The target was holo-[acyl-carrier-protein] synthase.

Target sequence: MIEGIGVDIVAIERIKKMYEKFGRKFLERLFTEKEINYSFNHSNPFPHLAARFAAKEAIIKALKKPDGLNLKDIEIINSSDGSPVVKIGKIYNKKIFLSISHEKTHTVALALVVDVKS

Starting minibinder sequence: NEDEELRRRVKKVLKQVKKAAKIQRKKIAEGSEEAKEKLAQLLFLAKLLLRKIGVQSKEGIEDWVEMIEEHIDDFNQ

Backbone model:
Amino acid sequence: MIEGIGVDIVAIERIKKMYEKFGRKFLERLFTEKEINYSFNHSNPFPHLAARFAAKEAIIKALKKPDGLNLKDIEIINSSDGSPVVKIGKIYNKKIFLSISHEKTHTVALALVVDVKS
Amino acid sequence: NEDEELRRRVKKVLKQVKKAAKIQRKKIAEGSEEAKEKLAQLLFLAKLLLRKIGVQSKEGIEDWVEMIEEHIDDFNQ
Repeated sequence: MIEGIGVDIVAIERIKKMYEKFGRKFLERLFTEKEINYSFNHSNPFPHLAARFAAKEAIIKALKKPDGLNLKDIEIINSSDGSPVVKIGKIYNKKIFLSISHEKTHTVALALVVDVKS
Repeated sequence: NEDEELRRRVKKVLKQVKKAAKIQRKKIAEGSEEAKEKLAQLLFLAKLLLRKIGVQSKEGIEDWVEMIEEHIDDFNQ
């Protein structure tokens, strides 16, 4: 049934300051090209990047023994109704449910991992 | 061998992070606002490295070790 739960909160300003210091190569270590392009299609990309970072961190915390998993292996996209959808290529026999909330300065993500073979 | 070399680089980088953090904490005690941001950036990088160690992501470990190695001198100032 439920295998794990994870939560992460991140300051949007932290992501912004890291990008200002280390440039696009910092983003490329954390995000897919699709995630970067989506975020920068907005006037302020940093809330979108922070949301994806928090989501990825929450998912990793919720996973049991995610050996070898990189943050880029987890891709967060928005469905047509605006809800986040998780794409992950190294995990099978699991479903991941994701909820993201934000305010002006911070974003929080909650991930629930369910084992579908139980 | 390859795994032994990576462990050596990680150990060295974490020691460098500790030294740089001590420098920035002293500057914070002296009133430096710039040092506050440098320390926050350094600790965020260290957190990401420790995360990659915890999930045993060799590629992730190499990526963040390289990131820290490339910039550690800035954090010593």

All structures and outcomes described here were predicted by a model rather than measured, and real binding may differ.

## Mutant 1: positions 41 and 48

Changing Q to E at position 41 and L to F at position 48 gave a far poorer predicted binder than the starting design. Both positions lay in the binder's second helix, where Q41 had rested against the target's M18 and K21, and L48 against its F53. The mutant could not be placed reliably on the target, and the effect of the new charge could not be separated from that of the larger ring.

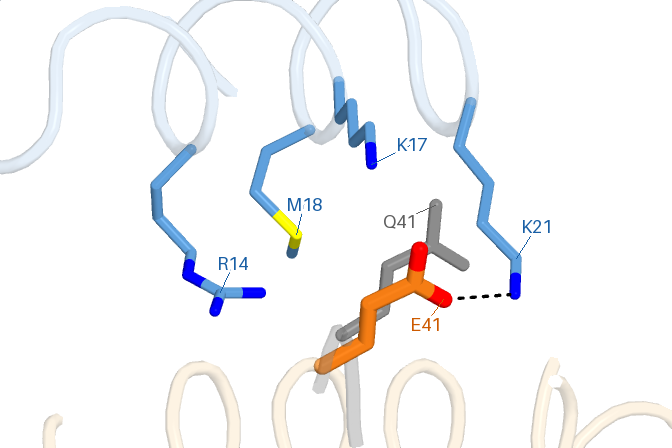
Q to E at position 41, with the old side chain in gray, the new one in orange, and target residues R14, K17, M18 and K21 in blue. Throughout, dashed lines are the polar contacts of just the one model drawn; some don't hold up in repeat predictions, and the text doesn't count them.

## Mutant 2: position 45

The change of L to I at position 45, also in the second helix, was strongly disfavored by the calculation. Leucine had touched the target's M18 and F22, whereas isoleucine yielded no dependable binding geometry. The two are equal in size and similarly nonpolar, so shape probably mattered: isoleucine branches next to the backbone, which restricts its orientations in a helix.

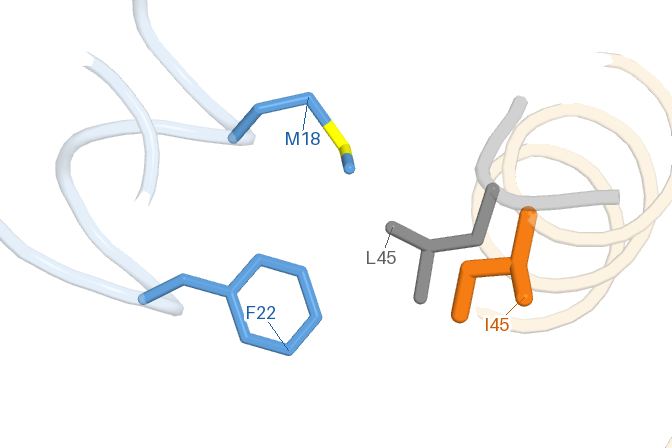
L to I at position 45, overlaid on the earlier design's pose, with target residues M18 and F22.

## Mutant 3: position 74

With D to Q at position 74, in the third helix, the modelled interface deteriorated. A salt bridge to the target's K21 became a hydrogen bond to the same lysine. A neutral amide apparently could not make up for the lost attraction between opposite charges, and the starting design remained the running best.

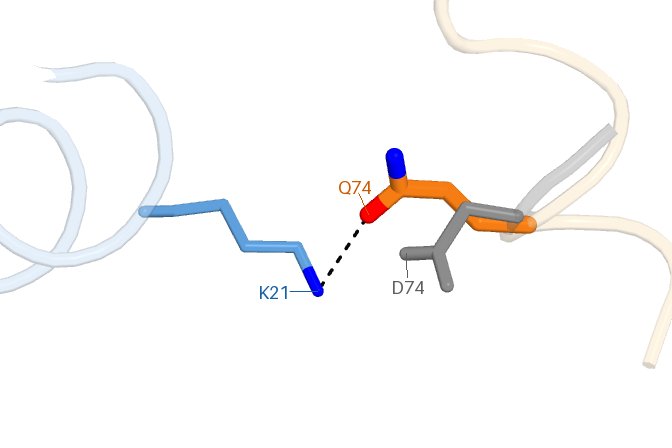
D to Q at position 74, beside target residue K21.

## Mutant 4: positions 55 and 56

Together, V to T at position 55 and Q to G at position 56 made a better predicted binder, which became the running best. At the end of the second helix, V55 had leaned on the target's P66. T55 lay against the target's G68 instead, keeping the backbone hydrogen bond to that residue. In the following binder loop, Q56 had only grazed the target's D67 and G68, and glycine made no lasting contact.

Elsewhere, the binder's L48 and D63 settled against the target's L30 and R29, respectively, while its S57 lost a hydrogen bond to the target's N70. A more flexible loop may have helped the helices seat, but neither change was tested alone.

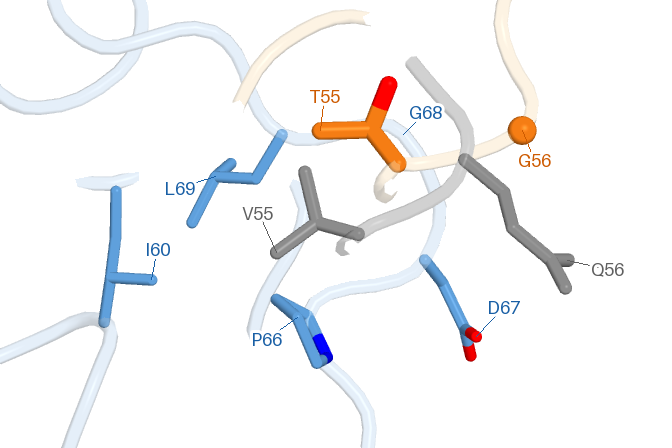
V to T at position 55 and Q to G at position 56, with target residues I60, P66, D67, G68 and L69.

## Mutant 5: position 47

The calculation was essentially indifferent to K to R at position 47, and the change was not kept. Lysine, in the second helix, had just brushed the target's F53, while arginine formed salt bridges with its D8 and E57. The cost of removing water from these charges may have offset their attraction.

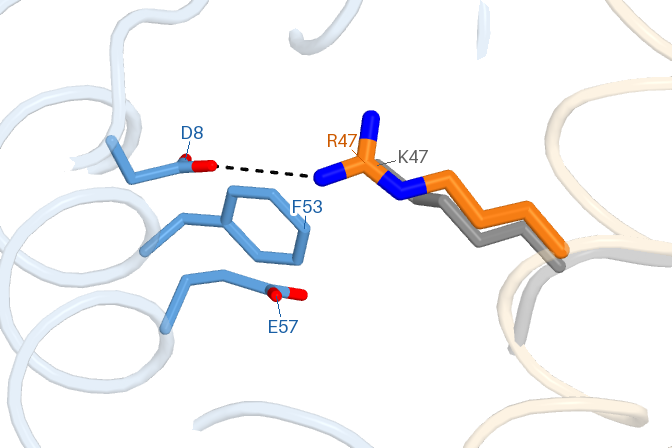
K to R at position 47, with target residues D8, F53 and E57.

## Mutant 6: position 45

A poorer predicted binder resulted from L to M at position 45. Methionine kept the contact with the target's F22 but not with its M18. The binder's M67 also left the target's F26, although its F75 reached the target's K21. As with isoleucine, the result suggested that this site needed the shape of leucine as well as its nonpolar character.

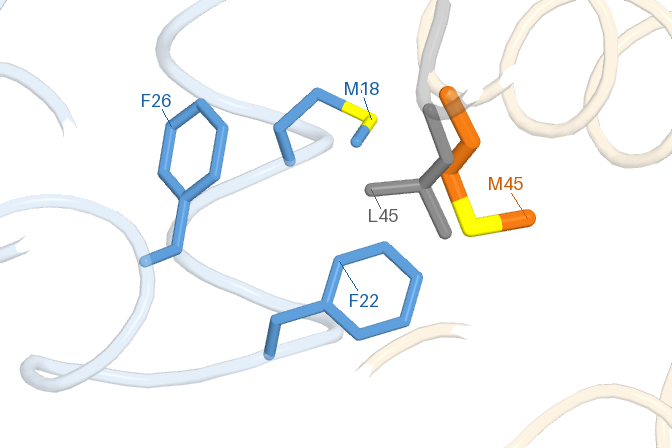
L to M at position 45, near target residues M18, F22 and F26.

## Mutant 7: position 47

The calculation disfavored K to L at position 47. Lysine's marginal touch on the target's F53 disappeared, and leucine found no stable partner. So small a loss hardly explained the result. Since arginine had been tolerated, a positive charge near the target's D8 and E57 may have been useful.

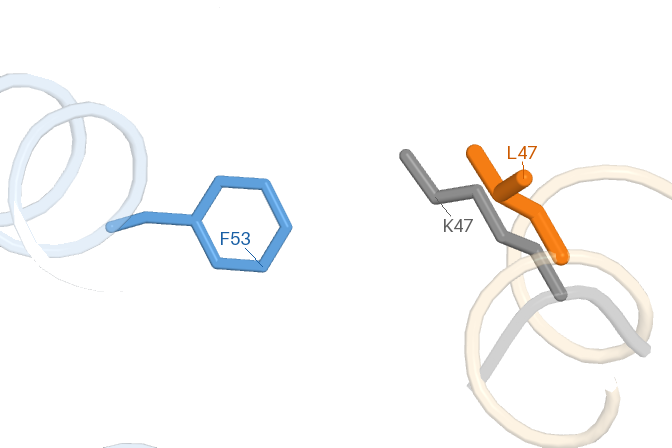
K to L at position 47, with target residue F53.

## Mutant 8: position 71

Changing H to Y at position 71, in the third helix, made the modelled interface deteriorate. Either ring lay against the target's F22, but the surroundings shifted. The binder's L45 lost that phenylalanine as its E70 gained it, and its Q41 moved from the target's K21 to R14. The binder's D63 traded a backbone hydrogen bond to the target's R29 for a salt bridge. The larger ring may have disturbed the fit around F22.

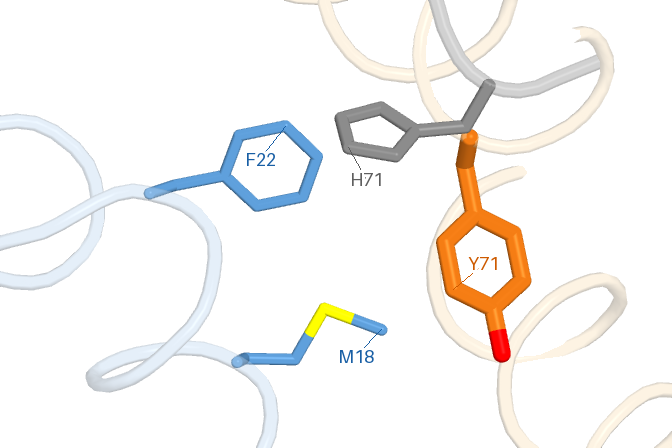
H to Y at position 71, with the old binder overlaid on the new pose beside target residues M18 and F22.

## Mutant 9: positions 44 and 57

The mutant combining F to L at position 44 with S to P at position 57 was a much poorer predicted binder. In the second helix, F44 had nestled among the target's R14, M18, F26 and F53, while S57 in the loop had touched the target's G68. No trustworthy arrangement of the complex emerged. Leucine may have underfilled the hydrophobic site, or proline may have strained the loop; the paired changes left this open.

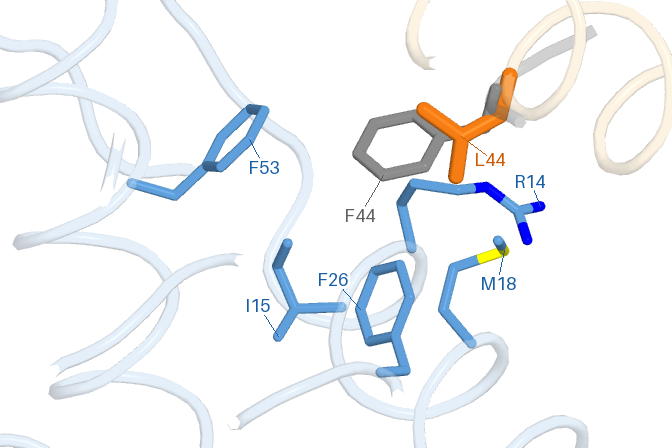
F to L at position 44, overlaid on the earlier design's pose, with target residues R14, I15, M18, F26 and F53.

## Mutant 10: positions 37 and 40

E to L at position 37, made alongside A to V at position 40, was disfavored by the calculation. In this stretch of the second helix, leucine preserved contact with the target's K17 but lost the salt bridge to its R14, which position 40 only skimmed before and after. The missing charge was a plausible cause, though not isolated. New contacts from the binder's Q41, K52 and F75 to the target's K17, N70 and K21, respectively, did not compensate.

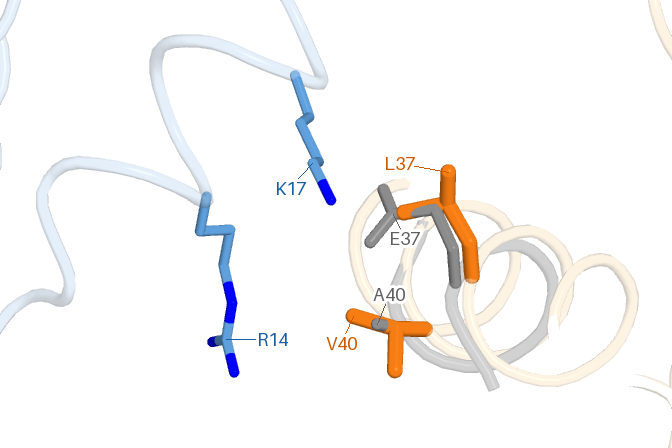
E to L at position 37 and A to V at position 40, with target residues R14 and K17.

## Mutant 11: position 41

On changing Q to Y at position 41, the modelled interface deteriorated sharply. Tyrosine retained glutamine's contacts with the target's M18 and K21 and extended to its K17 and F22, but the binder's L48 parted from the target's L30. The bulky ring may have acted as a wedge, gaining local contact at the expense of the fit farther along the helix.

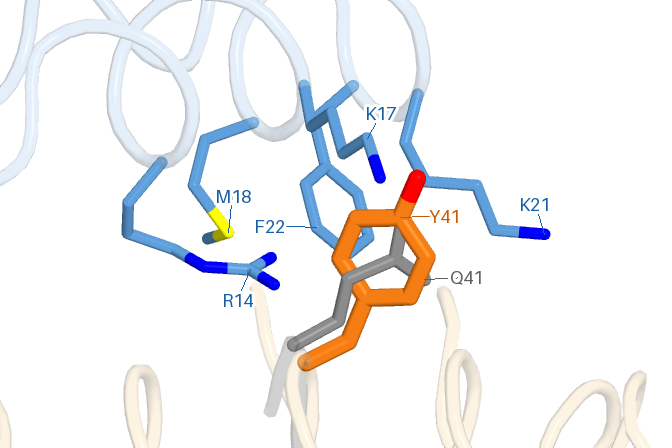
Q to Y at position 41, among target residues R14, K17, M18, K21 and F22.

## Mutant 12: position 67

The calculation favored M to F at position 67, and this mutant became the running best. From the third helix, methionine had touched the target's F22, K25, F26 and R29, and phenylalanine kept all but K25. The binder's S57 regained its hydrogen bond to the target's N70, and its D63 exchanged a backbone hydrogen bond to R29 for a salt bridge. A rigid, flat ring probably matched the target's aromatic rings and arginine better than a flexible chain did.

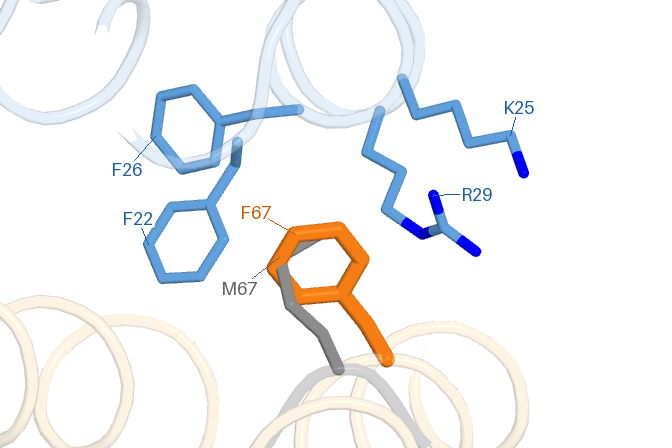
M to F at position 67, with target residues F22, K25, F26 and R29.

## Mutant 13: position 28

I to V at position 28 left predicted binding about the same and was not carried forward. Neither side chain, in the binder's first helix, made a persistent contact with the target. Trimming a methyl group away from the interface seemed to matter little.

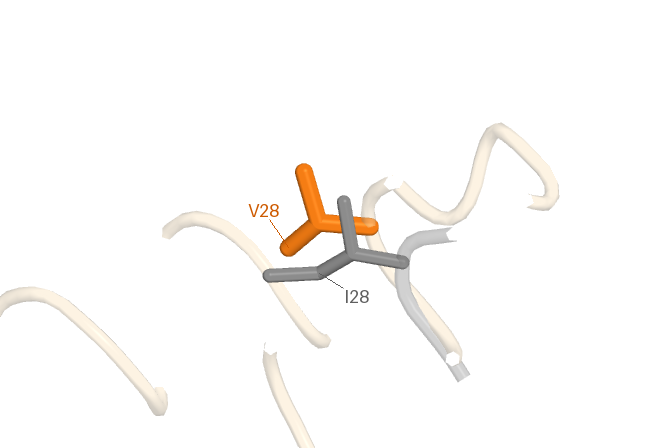
I to V at position 28, with no target residue near enough to be drawn.

## Mutant 14: position 67

Changing F to Q at position 67 produced a far poorer predicted binder. Glutamine still touched the target's F22 and hydrogen-bonded to its R29, but no longer covered its F26. The bond between the binder's S57 and the target's N70 also disappeared. Taken with the methionine result, this suggested that a polar bond was no substitute for nonpolar coverage of the aromatic patch.

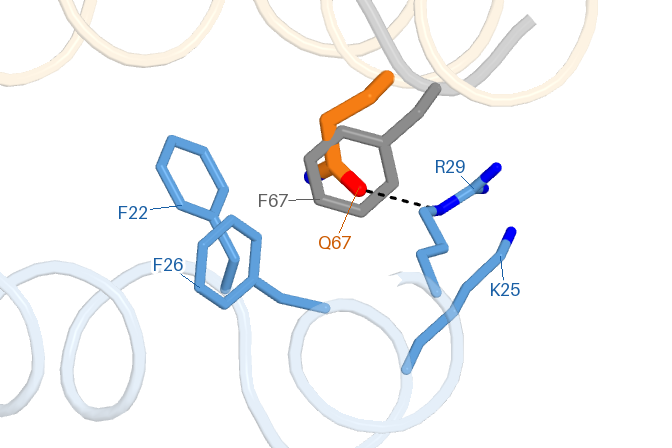
F to Q at position 67, with target residues F22, K25, F26 and R29.

## Mutant 15: position 71

H to Y at position 71, now made in a binder carrying F67, was again disfavored by the calculation. Tyrosine kept the contact with the target's F22 and added its K21, but the binder's F75 lost its hold on F22. In both backgrounds another binder residue was displaced from that ring, which pointed to crowding.

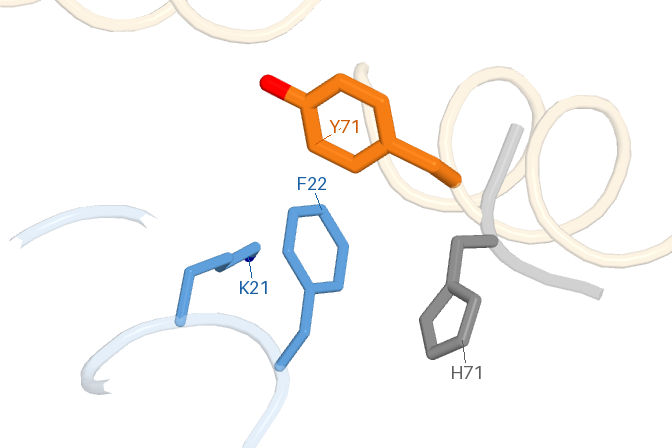
H to Y at position 71, beside target residues K21 and F22.

## Mutant 16: position 63

After D to P at position 63, the modelled interface deteriorated. Aspartate had lain against the target's R29 and formed a salt bridge with it, whereas proline offered only a backbone hydrogen bond. Besides removing the charge, proline may have distorted the third helix, since it lacks the amide hydrogen used in helical bonding.

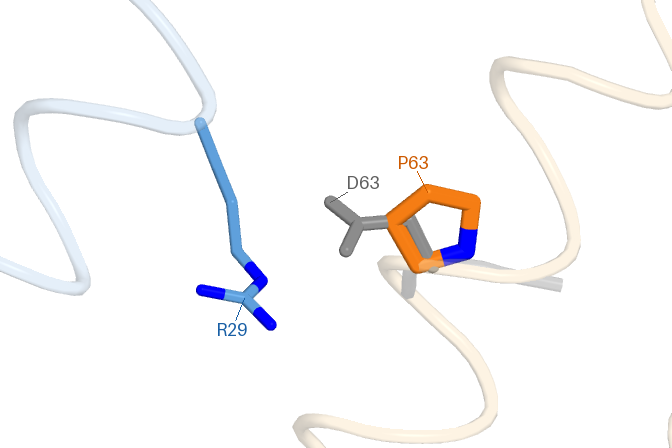
D to P at position 63, with target residue R29.

## Mutant 17: position 52

K to A at position 52, in the second helix, gave a better predicted binder and was adopted into the running best. Lysine had hydrogen-bonded to the target's N70, while alanine made no sustained contact. The binder's S57 also lost its bond to N70, and its D63 let go of the target's R29. In exchange, the binder's L45 reached the target's F26, its T55 met the target's I60, and its S57 bonded to the backbone of the target's G68. Removing a long side chain may have let the nonpolar surfaces sit closer.

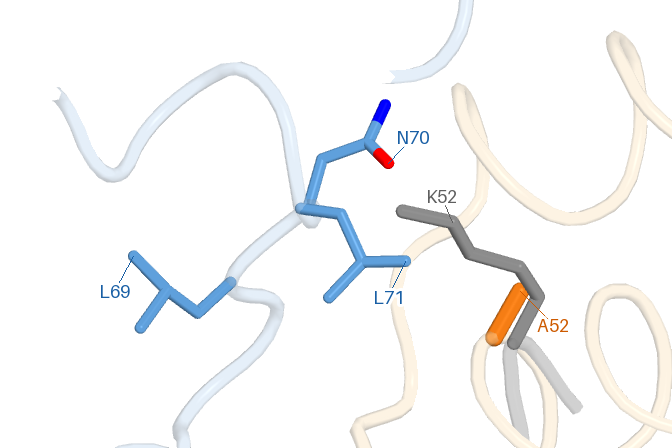
K to A at position 52, near target residues L69, N70 and L71.

## Mutant 18: position 41

With Q to S at position 41, predicted binding was virtually unchanged, and the running best was retained. Serine only skimmed the target's R14, M18 and K21, where glutamine had rested on the latter two, and the binder's F75 picked up K21. Glutamine's contacts thus seemed dispensable, and the position appeared to accept a smaller residue more readily than a larger one.

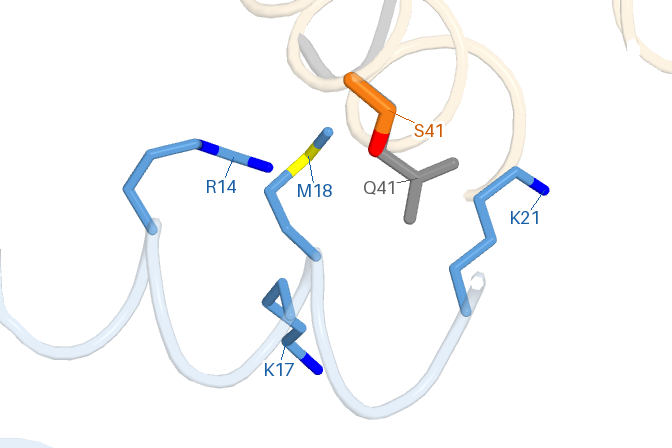
Q to S at position 41, with target residues R14, K17, M18 and K21.

## The final design

The best design overall was mutant 17, a far better predicted binder than the start, with a confidently modelled interface. It carried V to T at position 55, Q to G at position 56, M to F at position 67 and K to A at position 52.

Final sequence: NEDEELRRRVKKVLKQVKKAAKIQRKKIAEGSEEAKEKLAQLLFLAKLLLRAIGTGSKEGIEDWVEFIEEHIDDFNQ

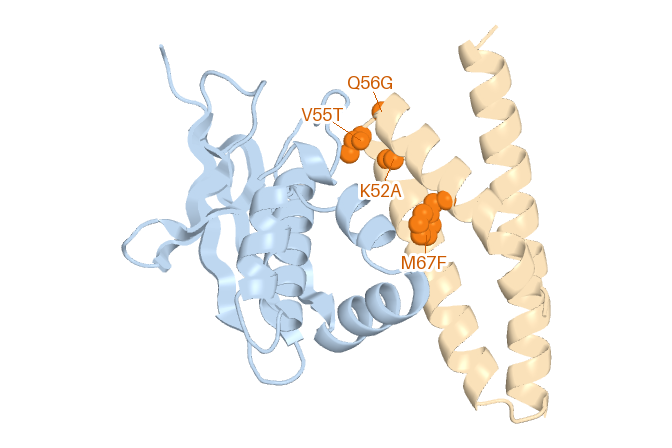
The whole final complex, with the target in pale blue, the binder in pale orange and the side chains that differ from the start as orange spheres.

The predictions favored a binder that covered the target's nonpolar patch of M18, F22, F26, L30 and F53 with closely fitting side chains. The binder's second helix supplied F44, L45 and L48, and its third supplied the rings of W64, F67, H71 and F75. Around this core, the binder's acidic E37 and D74 paired with the target's R14 and K21, and its basic R51 with the target's E57. Near the target loop from P66 to N70, the calculation preferred small binder residues: alanine at 52, and threonine with glycine at 55 and 56, next to the retained S57.

Among the residues tried, the predictions favored leucine at binder position 45, a positive charge at 47, an aromatic ring at 67 and an acid at 74. They argued against the bulk of tyrosine at 41 or 71, proline at 63 and a polar amide at 67, even where such a change brought a new contact.